# Shaping an antibody against a BadM/Rrf2 family regulator

The target is a BadM/Rrf2 family transcriptional regulator from Commensalibacter. Its site spans helices, strands and loops, offering an antibody Fv both charged side chains and exposed backbone.

Target sequence: MILRQDRAIIAILIVTDIAFYSSRNNTVSAADISTRTNLPKRSIEPLLQLLSKASILESTRGPHGGYHLGKPKRLITIANIIQAISVQEKEKYTEILSPLYQQVVKPFWEETDHKILKDTSKITLQDLIKNAEEKGMKRPRPNPIYFTI

Starting antibody: VH: EVQLQESGPSLVKPSQTLSLTCSVTGDSVLTGLSSWIRKFPGNKLEYMGYIWGPTDISYHPSLKSRISITRDTSKNQYYLQLNSVTTEDTATYYCARGNLKYWGQGTSVTVSS VL: DIVLTQSPATLSVTPGDSVSLSCRASQSVDYRLHWYQQKSHESPRLLIKYTSNLHSGIPSRFSGSGSGTDFTLSINSVETEDFGMYFCQQNDADPSTFGGGTKLEIK

A model of the two together, with the target as the first chain:
């Protein structure tokens, strides 16, 4: 099963949080997300790893480490996020031998998954950020870059 | 350690198809961005396109009618196919992953009669 | 396509000099501007991601700055290993594009 509602909601929230609060030189850490969402880091960190392997996010190491978007928010679809977290789940049900499963239930669900992915491929992360801004949420302004002498 | 290696012909005749392979170790081509870049004589770089995730593909508009980027997850490889080549396609071809963090060594391709 | 214009095309310096390389975009690329070094017969090497984030293993004499359309790569006290080609790249819009390059050479 590709679509797990609990994982999909949290993954979309994580990526949207990073898109909303990150800027040049201001990455978003797992701790930042945990503090804002009241979700435990143990729920967040595995999804951050999958999203980074999928090139949706890019990590930076060091004392100011955290995550950036790996692509611009207008180029990331909700389908991209769902697929990134679903990669490891596809193999669970290959052992079911029931003809009812193989000939009826599996094709039905695969068709349903396809429709969901098609519809969510039309929604970008930028669409979610625009919706947040229309509802009165304000993104942090980027910090100016200072040259020191 | 992520390593990429290009392979394919070094000489292709005009109007033929250029086919290149990128072999990847230390990372899976099932996920992430898999890109092809070329460098022309004179040190001009061109981002040719990418395959991303299961189905997302993006090609340079000037190449869109004749380029194909595909992958084989069982071999952990991805491929470039460039149809109807001309001498203007003479270049060094690179595969790259990790948003151009990891690069192959490059393979020189000459298009000549 | 977003055009990246690098200047100067060639920069001749003595080791120990400090230099700045310019990259100008035809439209805003926000902060999604990246810098690469390429020496003869080598693959491009990532130096800086997202305007100013120094890549792991790159010496601290390299730094990046700018925003929107105007970006700068700075090398403080050039070393002999730094000579070669430098390219900027944007991935804010598809297609991703590269600048024409700046050749850093010994005077």
């Amino acid at each position: 099963m590709i679509l797990r509602q609990d994982r999909a909601i949290i993954a979309i929230l994580i990526v949207t949080d990073i898109a909303f609060y990150s800027s040049r030189n201001n990455t978003v850490s797992a701790a930042d997300i945990s503090t804002r969402t009241n979700l435990p880091k143990r729920s967040i960190e595995p999804l951050l790893q999958l999203l980074s392997k999928a090139s949706i996010l890019e990590s930076t190491r060091g004392p100011h480490g955290g995550y950036h978007l790996g692509k611009p928010k207008r180029l990331i679809t909700i389908a991209n996020i769902i697929q990134a977290i679903s990669v490891q789940e596809k193999e669970k049900y290959t052992e079911i031998l029931s003809p009812l499963y193989q000939q009826v239930v599996k094709p039905f669900w695969e068709e349903t998954d396809h429709k969901i992915l098609k519809d969510t491929s039309k929604i970008t992360l930028q669409d979610l950020i625009k919706n947040a801004e229309e509802k009165g949420m304000k993104r942090p302004r980027p910090n100016p870059i200072y040259f020191t002498i | 350690e992520v390593q990429l290696q290009e392979s394919g012909p070094s000489l292709v005749k005009p109007s033929q198809t250029l086919s290149l392979t990128c072999s990847v170790t230390g990372d899976s081509v099932l996920t992430g961005l898999s890109s092809w870049i070329r460098k022309f004589p004179g040190n001009k770089l061109e981002y040719m396109g990418y395959i991303w995730g299961p189905t997302d593909i993006s090609y340079h508009p000037s190449l869109k009618s004749r380029i194909s980027i595909t992958r084989d997850t069982s071999k952990n490889q991805y491929y470039l196919q460039l149809n109807s080549v001309t001498t203007e396609d003479t270049a060094t071809y690179y595969c790259a992953r990790g948003n151009l963090k990891y690069w192959g060594q490059g393979t020189s391709v000459t298009v000549s009669s | 396509d977003i055009v990246l214009t690098q200047s100067p095309a060639t920069l001749s310096v003595t080791p120990g000099d400090s230099v700045s390389l310019s990259c100008r975009a035809s439209q805003s690329v926000d902060y999604r501007l990246h810098w690469y070094q390429q020496k003869s017969h080598e693959s491009p090497r990532l130096l800086i991601k997202y305007t100013s984030n120094l890549h792991s293993g790159i010496p601290s004499r390299f730094s990046g700055s700018g925003s929107g359309t105007d970006f700068t790569l700075s090398i403080n006290s050039v070393e002999t290993e730094d000579f070669g080609m430098y390219f900027c790249q944007q991935n804010d819009a598809d297609p991703s594009t590269f600048g024409g390059g700046t050749k850093l050479e010994i005077k």

None of these antibodies has been made or assayed; structures and outcomes alike are predictions. Numbering runs sequentially along each chain. Antibody residues carry VH or VL, and all others belong to the target. Each trial is compared with the template, the best design so far.

## Around target Lys71 and Arg74

What does the starting design make of VH p.Tyr50Phe/VL p.Tyr31Gln/VL p.Asn91Arg/VL p.Ala93Ser? Predicted affinity decreases sharply, and no reliable complex emerges. Phenylalanine lacks the hydroxyl through which VH Tyr50 hydrogen-bonds to Lys71, and glutamine replaces a ring resting on Arg24. VL Arg91 also brings positive charge toward an already basic surface. Any of these could contribute.

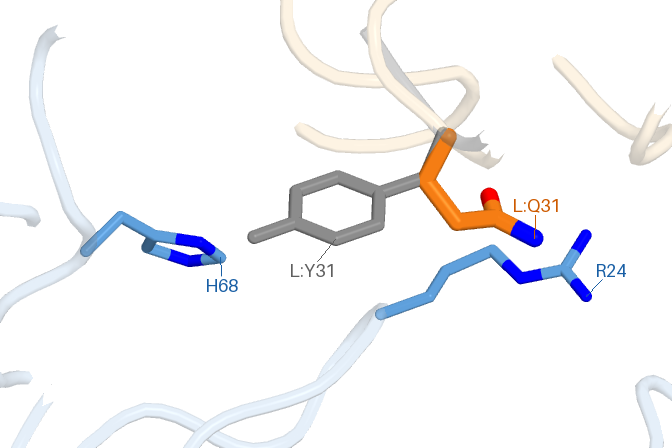
VL p.Tyr31Gln is overlaid on the earlier pose near target Arg24 and His68, with the old side chain gray, the new orange and target residues blue. The close-ups each come from a single predicted structure, whose polar contacts are dashed; the text counts only contacts that most of the models share.

How about VL p.Arg32Tyr/VL p.Lys49Asp/VL p.Asn91Leu/VL p.Asp92Ile? The set is computed to be strongly unfavorable, leaving the antibody's placement uncertain. In the template, VL Lys49 forms a salt bridge with Glu58, as VL Asp92 does with Arg74. Reversing one charge and erasing the other plausibly spoils both pairings, though neither change is tried alone.

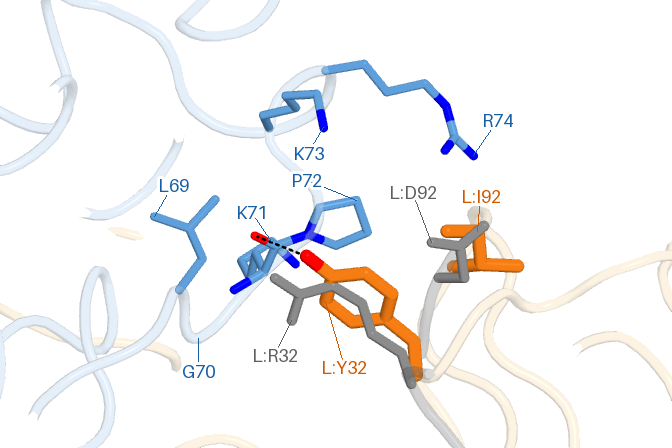
VL p.Arg32Tyr/VL p.Asp92Ile appears beside target Leu69 through Arg74.

## Target Ala54, Ser55 and the nearby strands

What follows from VH p.Thr31Ile/VH p.Gly32Asn/VH p.Tyr50Trp/VL p.Ser52Met? A large decrease in predicted affinity, with no dependable structure to inspect. VH Thr31 and VH Gly32 only graze Lys53 and Ala54, and VL Ser52 brushes Asn25. The larger replacements may crowd the interface, and tryptophan is unlikely to reproduce the bond from VH Tyr50 to Lys71.

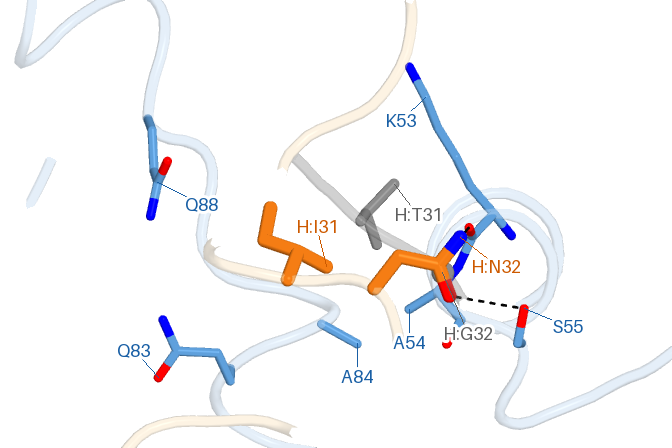
VH p.Thr31Ile/VH p.Gly32Asn is drawn with target Lys53, Ala54, Ser55 and Gln83.

And a single change, VH p.Trp52Leu? Predicted affinity decreases steeply. The template's tryptophan hydrogen-bonds to the Ala54 backbone while lying against Ile56, Lys71 and Asn80. Leucine is hydrophobic too, but has neither the ring NH nor the broad face, which probably explains why the variant finds no convincing fit.

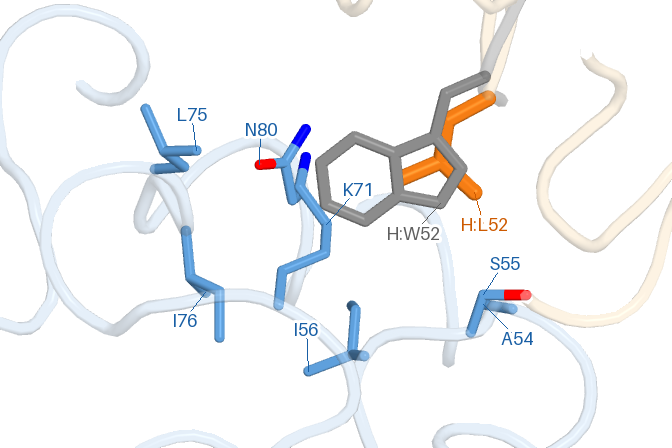
VH p.Trp52Leu sits among target Ala54, Ile56, Lys71 and Asn80.

Where does VH p.Leu30Val/VH p.Tyr50Phe/VL p.Tyr50Phe/VL p.Asn91Val lead? It is computed to be highly unfavorable, and its binding geometry is unresolved. In the template, VL Tyr50 hydrogen-bonds to Glu58 and the Leu69 backbone, while VH Tyr50 bonds to Lys71. Losing both hydroxyls may matter even though the rings remain, but the new valines could share the blame.

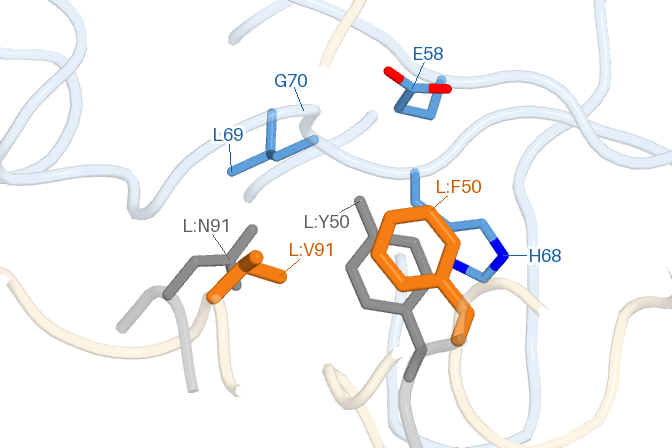
VL p.Tyr50Phe/VL p.Asn91Val is shown with target Glu58, His68, Leu69 and Gly70.

## The target loop from Gly70 to Pro72

What would you expect of VH p.Leu30Ala/VL p.Arg32Phe? Predicted affinity increases, and this becomes the template. VL Phe32 lies against Lys71 and Pro72 as the arginine did, but gives up its hydrogen bonds to the Leu69 and Lys71 backbone. VH Ala30 keeps only faint contact with Val87.

Nearby, VL Tyr50 loses its bond to Glu58 and gains one to the Gly70 backbone, while VH Asn99 loses its own to Gly70. A neutral ring may suit the neighborhood of Lys71 better than another positive charge, although this trial cannot separate the two changes.

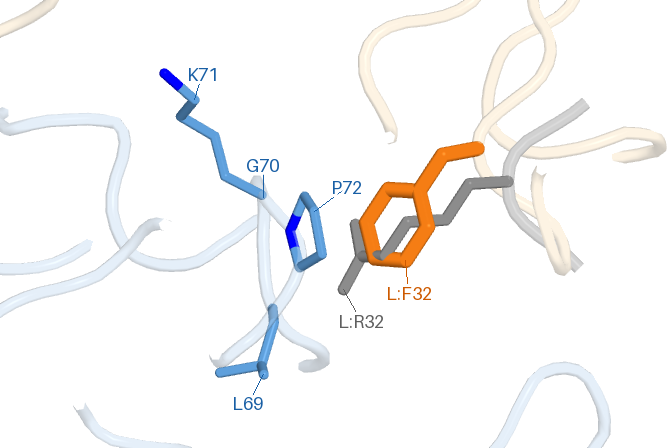
VL p.Arg32Phe faces target Leu69, Gly70, Lys71 and Pro72.

How does VL p.Phe32Leu fare in the same spot? It brings a large decrease in predicted affinity, and the complex cannot be modelled with confidence. Being neutral and hydrophobic is apparently not enough: Lys71 and Pro72 seem to favor a flat ring over a smaller, branched side chain.

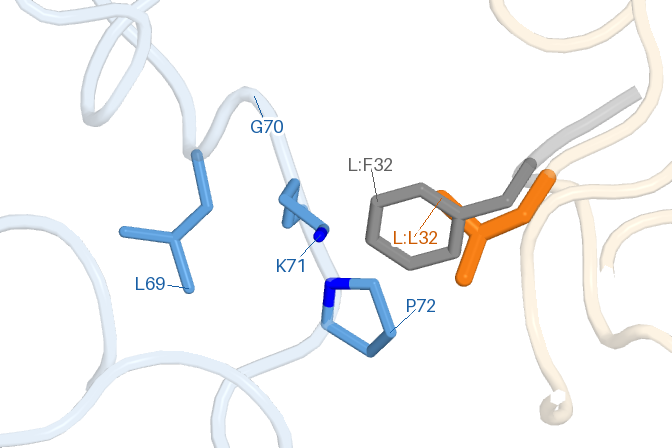
VL p.Phe32Leu is overlaid on the earlier pose beside target Lys71 and Pro72.

What about VH p.Leu33Phe/VH p.Asn99Asp/VL p.Phe32His/VL p.Asp92Leu? Together they are computed to be very unfavorable. No trustworthy arrangement results, so the old contacts are our only guide. The salt bridge to Arg74 becomes impossible, a more polar ring replaces the one on Pro72, and extra bulk arrives where VH Leu33 meets Ser55 and Lys71. VH Asp99 might also repel Glu58.

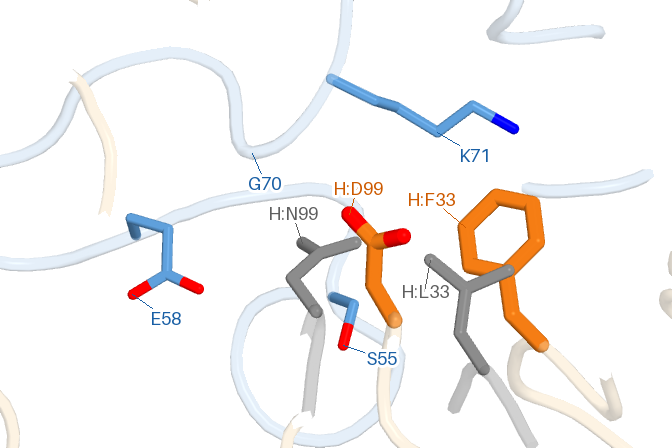
VH p.Leu33Phe/VH p.Asn99Asp appears with target Ser55, Glu58, Gly70 and Lys71.

## Across the site, from target Gln83 to His68

Which way does VH p.Pro54His move the design? Predicted affinity decreases. Proline nestles against Gln83, whereas histidine hardly engages it. The loss of that snug nonpolar contact is a likely reason, and removing proline may also loosen the antibody loop.

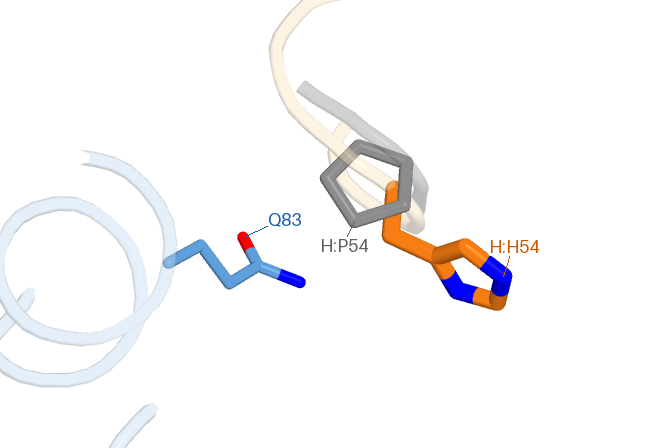
VH p.Pro54His is shown beside target Gln83.

What does an extra methylene do in VL p.Asn53Gln? The change is computed to be favorable and joins the template. The asparagine, which bonds to His68 in the starting design, by now only skims it and Thr60. Glutamine makes that hydrogen bond, presumably thanks to its longer reach. Elsewhere, VH Lys101 gains a salt bridge with Glu58, which may also help, while VH Thr31 slips off Lys53.

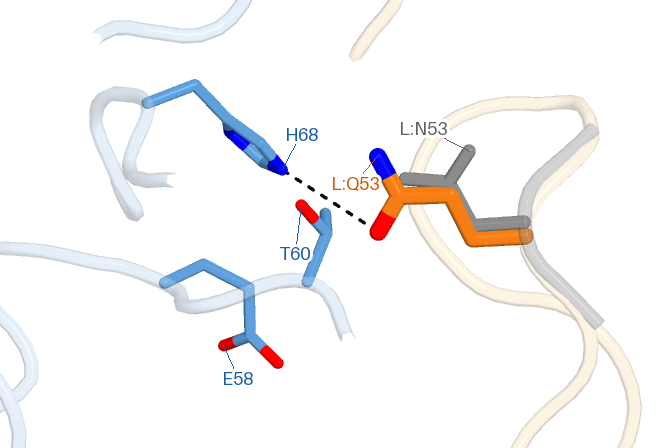
VL p.Asn53Gln lies near target Glu58, Thr60 and His68.

And what of VH p.Asn99Arg? Predicted affinity decreases greatly. Where asparagine makes only glancing contact, arginine presses against Ser55, Gly70 and Lys71 and hydrogen-bonds to the backbone of the first two. Yet its positive charge sits close to that of Lys71. VH Lys101 also loses its bridge to Glu58, VH Leu33 its packing against Ser55, and VH Trp52 its contact with Ile76. Repulsion and disturbed neighbors probably outweigh the added bonds.

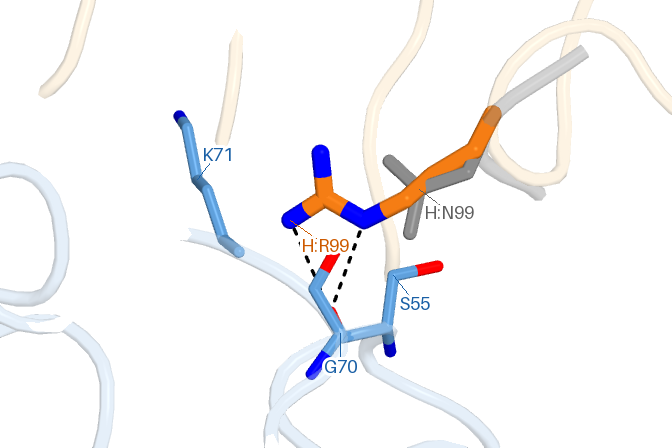
VH p.Asn99Arg is drawn with target Ser55, Gly70 and Lys71.

## The flanks at target Arg24 and Lys53

How does VH p.Gly32Asp/VH p.Pro54Leu/VL p.Tyr31Phe/VL p.Asn91Ser turn out? Predicted affinity increases, and all four changes are carried forward. VH Asp32 leans on Ala54 and hydrogen-bonds to Ser55, both of which glycine scarcely reaches. VH Leu54 keeps the contact with Gln83 and adds a hydrogen bond through its backbone, which, unlike proline's, has an NH to offer. VL Phe31 stays on Arg24 and now meets His68, while VL Ser91 remains marginal.

VH Asn99 also regains its bond to Gly70, though some packing against Ser55 and Ile76 is lost. The gain belongs to the set as a whole.

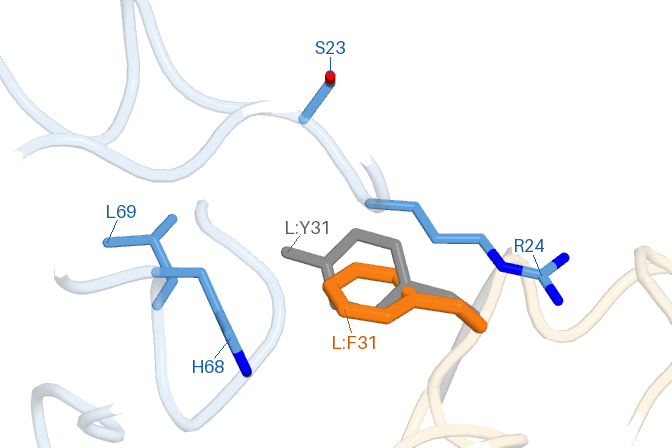
VL p.Tyr31Phe appears among target Ser23, Arg24, His68 and Leu69.

What happens with VH p.Tyr50His/VL p.Phe31Val? The pair is computed to be unfavorable. VH His50 loses the bond to Lys71 and finds no stable partner, while VL Val31 reaches Arg24 but not His68. VH Trp52 also loses its bond to Ala54. Both replacements seem too short, and a new bond from VH Asn99 to the Ser55 backbone does not make up the difference.

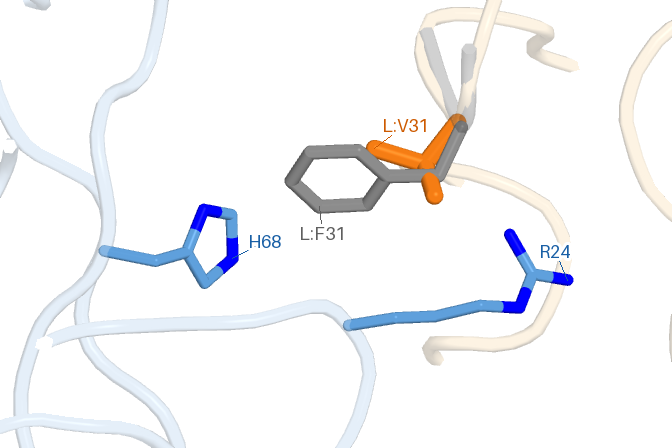
VL p.Phe31Val is shown with target Arg24 and His68.

What do two tryptophans bring in VH p.Asp27Trp/VL p.Ser52Trp? Predicted affinity is essentially unchanged, so the template stays. VH Trp27 trades a salt bridge with Lys53 for packing against that residue and a bond to its backbone. VL Trp52 settles on Arg24, which serine only brushes, but VL Thr51 loses its contact there. The exchanges appear to cancel.

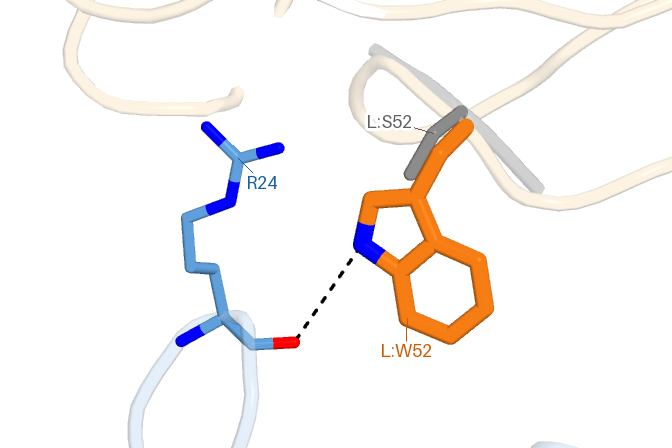
VL p.Ser52Trp sits beside target Arg24.

## Where the first VL loop meets the target

What if two starting residues return, through VL p.Phe31Tyr/VL p.Phe32Arg? Predicted affinity decreases sharply. VL Tyr31 holds Arg24 but lets go of His68. VL Arg32 recovers its bonds to the Leu69 and Lys71 backbone, yet VL Tyr50 no longer rests on Gly70. Poorer packing and the restored charge may both count.

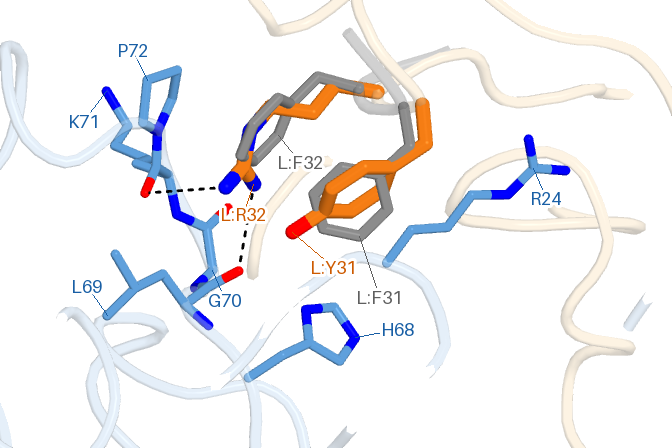
VL p.Phe31Tyr/VL p.Phe32Arg is drawn with target Arg24 and His68 through Pro72.

And VL p.Phe32Arg alone? It is computed to be unfavorable, though less so than the pair. Arginine keeps contact with Lys71 and Pro72 and bonds to the backbone from Leu69 to Lys71, so lost contacts do not explain the result. The cost may lie in partly burying a positive charge beside a lysine. This isolates a preference for VL Phe32, and the milder decrease suggests that VL Phe31 contributes too.

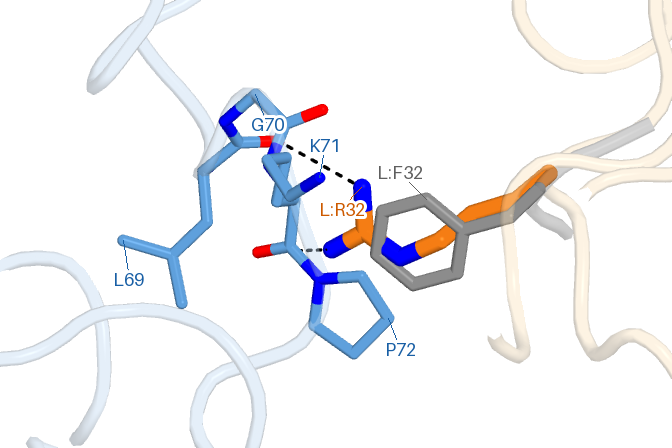
VL p.Phe32Arg faces target Leu69, Gly70, Lys71 and Pro72.

## The interface as a whole

The best design carries VH p.Leu30Ala/VH p.Gly32Asp/VH p.Pro54Leu/VL p.Tyr31Phe/VL p.Arg32Phe/VL p.Asn53Gln/VL p.Asn91Ser. Its predicted affinity is far above that of the starting design, and its interface is modelled with confidence.

Final antibody: VH: EVQLQESGPSLVKPSQTLSLTCSVTGDSVATDLSSWIRKFPGNKLEYMGYIWGLTDISYHPSLKSRISITRDTSKNQYYLQLNSVTTEDTATYYCARGNLKYWGQGTSVTVSS VL: DIVLTQSPATLSVTPGDSVSLSCRASQSVDFFLHWYQQKSHESPRLLIKYTSQLHSGIPSRFSGSGSGTDFTLSINSVETEDFGMYFCQQSDADPSTFGGGTKLEIK

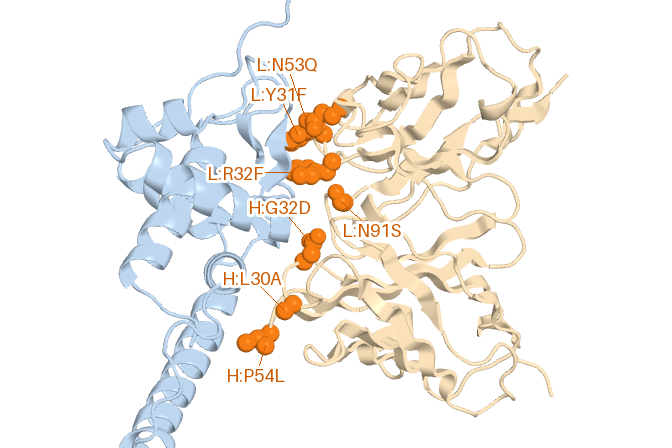
The final complex shows the target in pale blue, the antibody in pale orange and side chains that differ from the start as orange spheres.

So what does this target want? The predictions favor aromatic surfaces around Lys71 and Pro72, most clearly VH Trp52 and VL Phe32, where leucine is no substitute. They also favor the polar reach of VL Gln53 toward His68, and a nonpolar side chain at VH position 54 against Gln83.

With less certainty, since the evidence comes from combined changes, they favor tyrosine at position 50 of both chains, VL Phe31 across Arg24 and His68, and VH Asp32 at Ser55. The best model also pairs opposite charges: VL Asp92 with Arg74, and VL Lys49 and VH Lys101 with Glu58.

The predictions argue against shrinking the central rings, and against arginine near Lys71 at VH position 99 or VL position 32, even when it adds hydrogen bonds.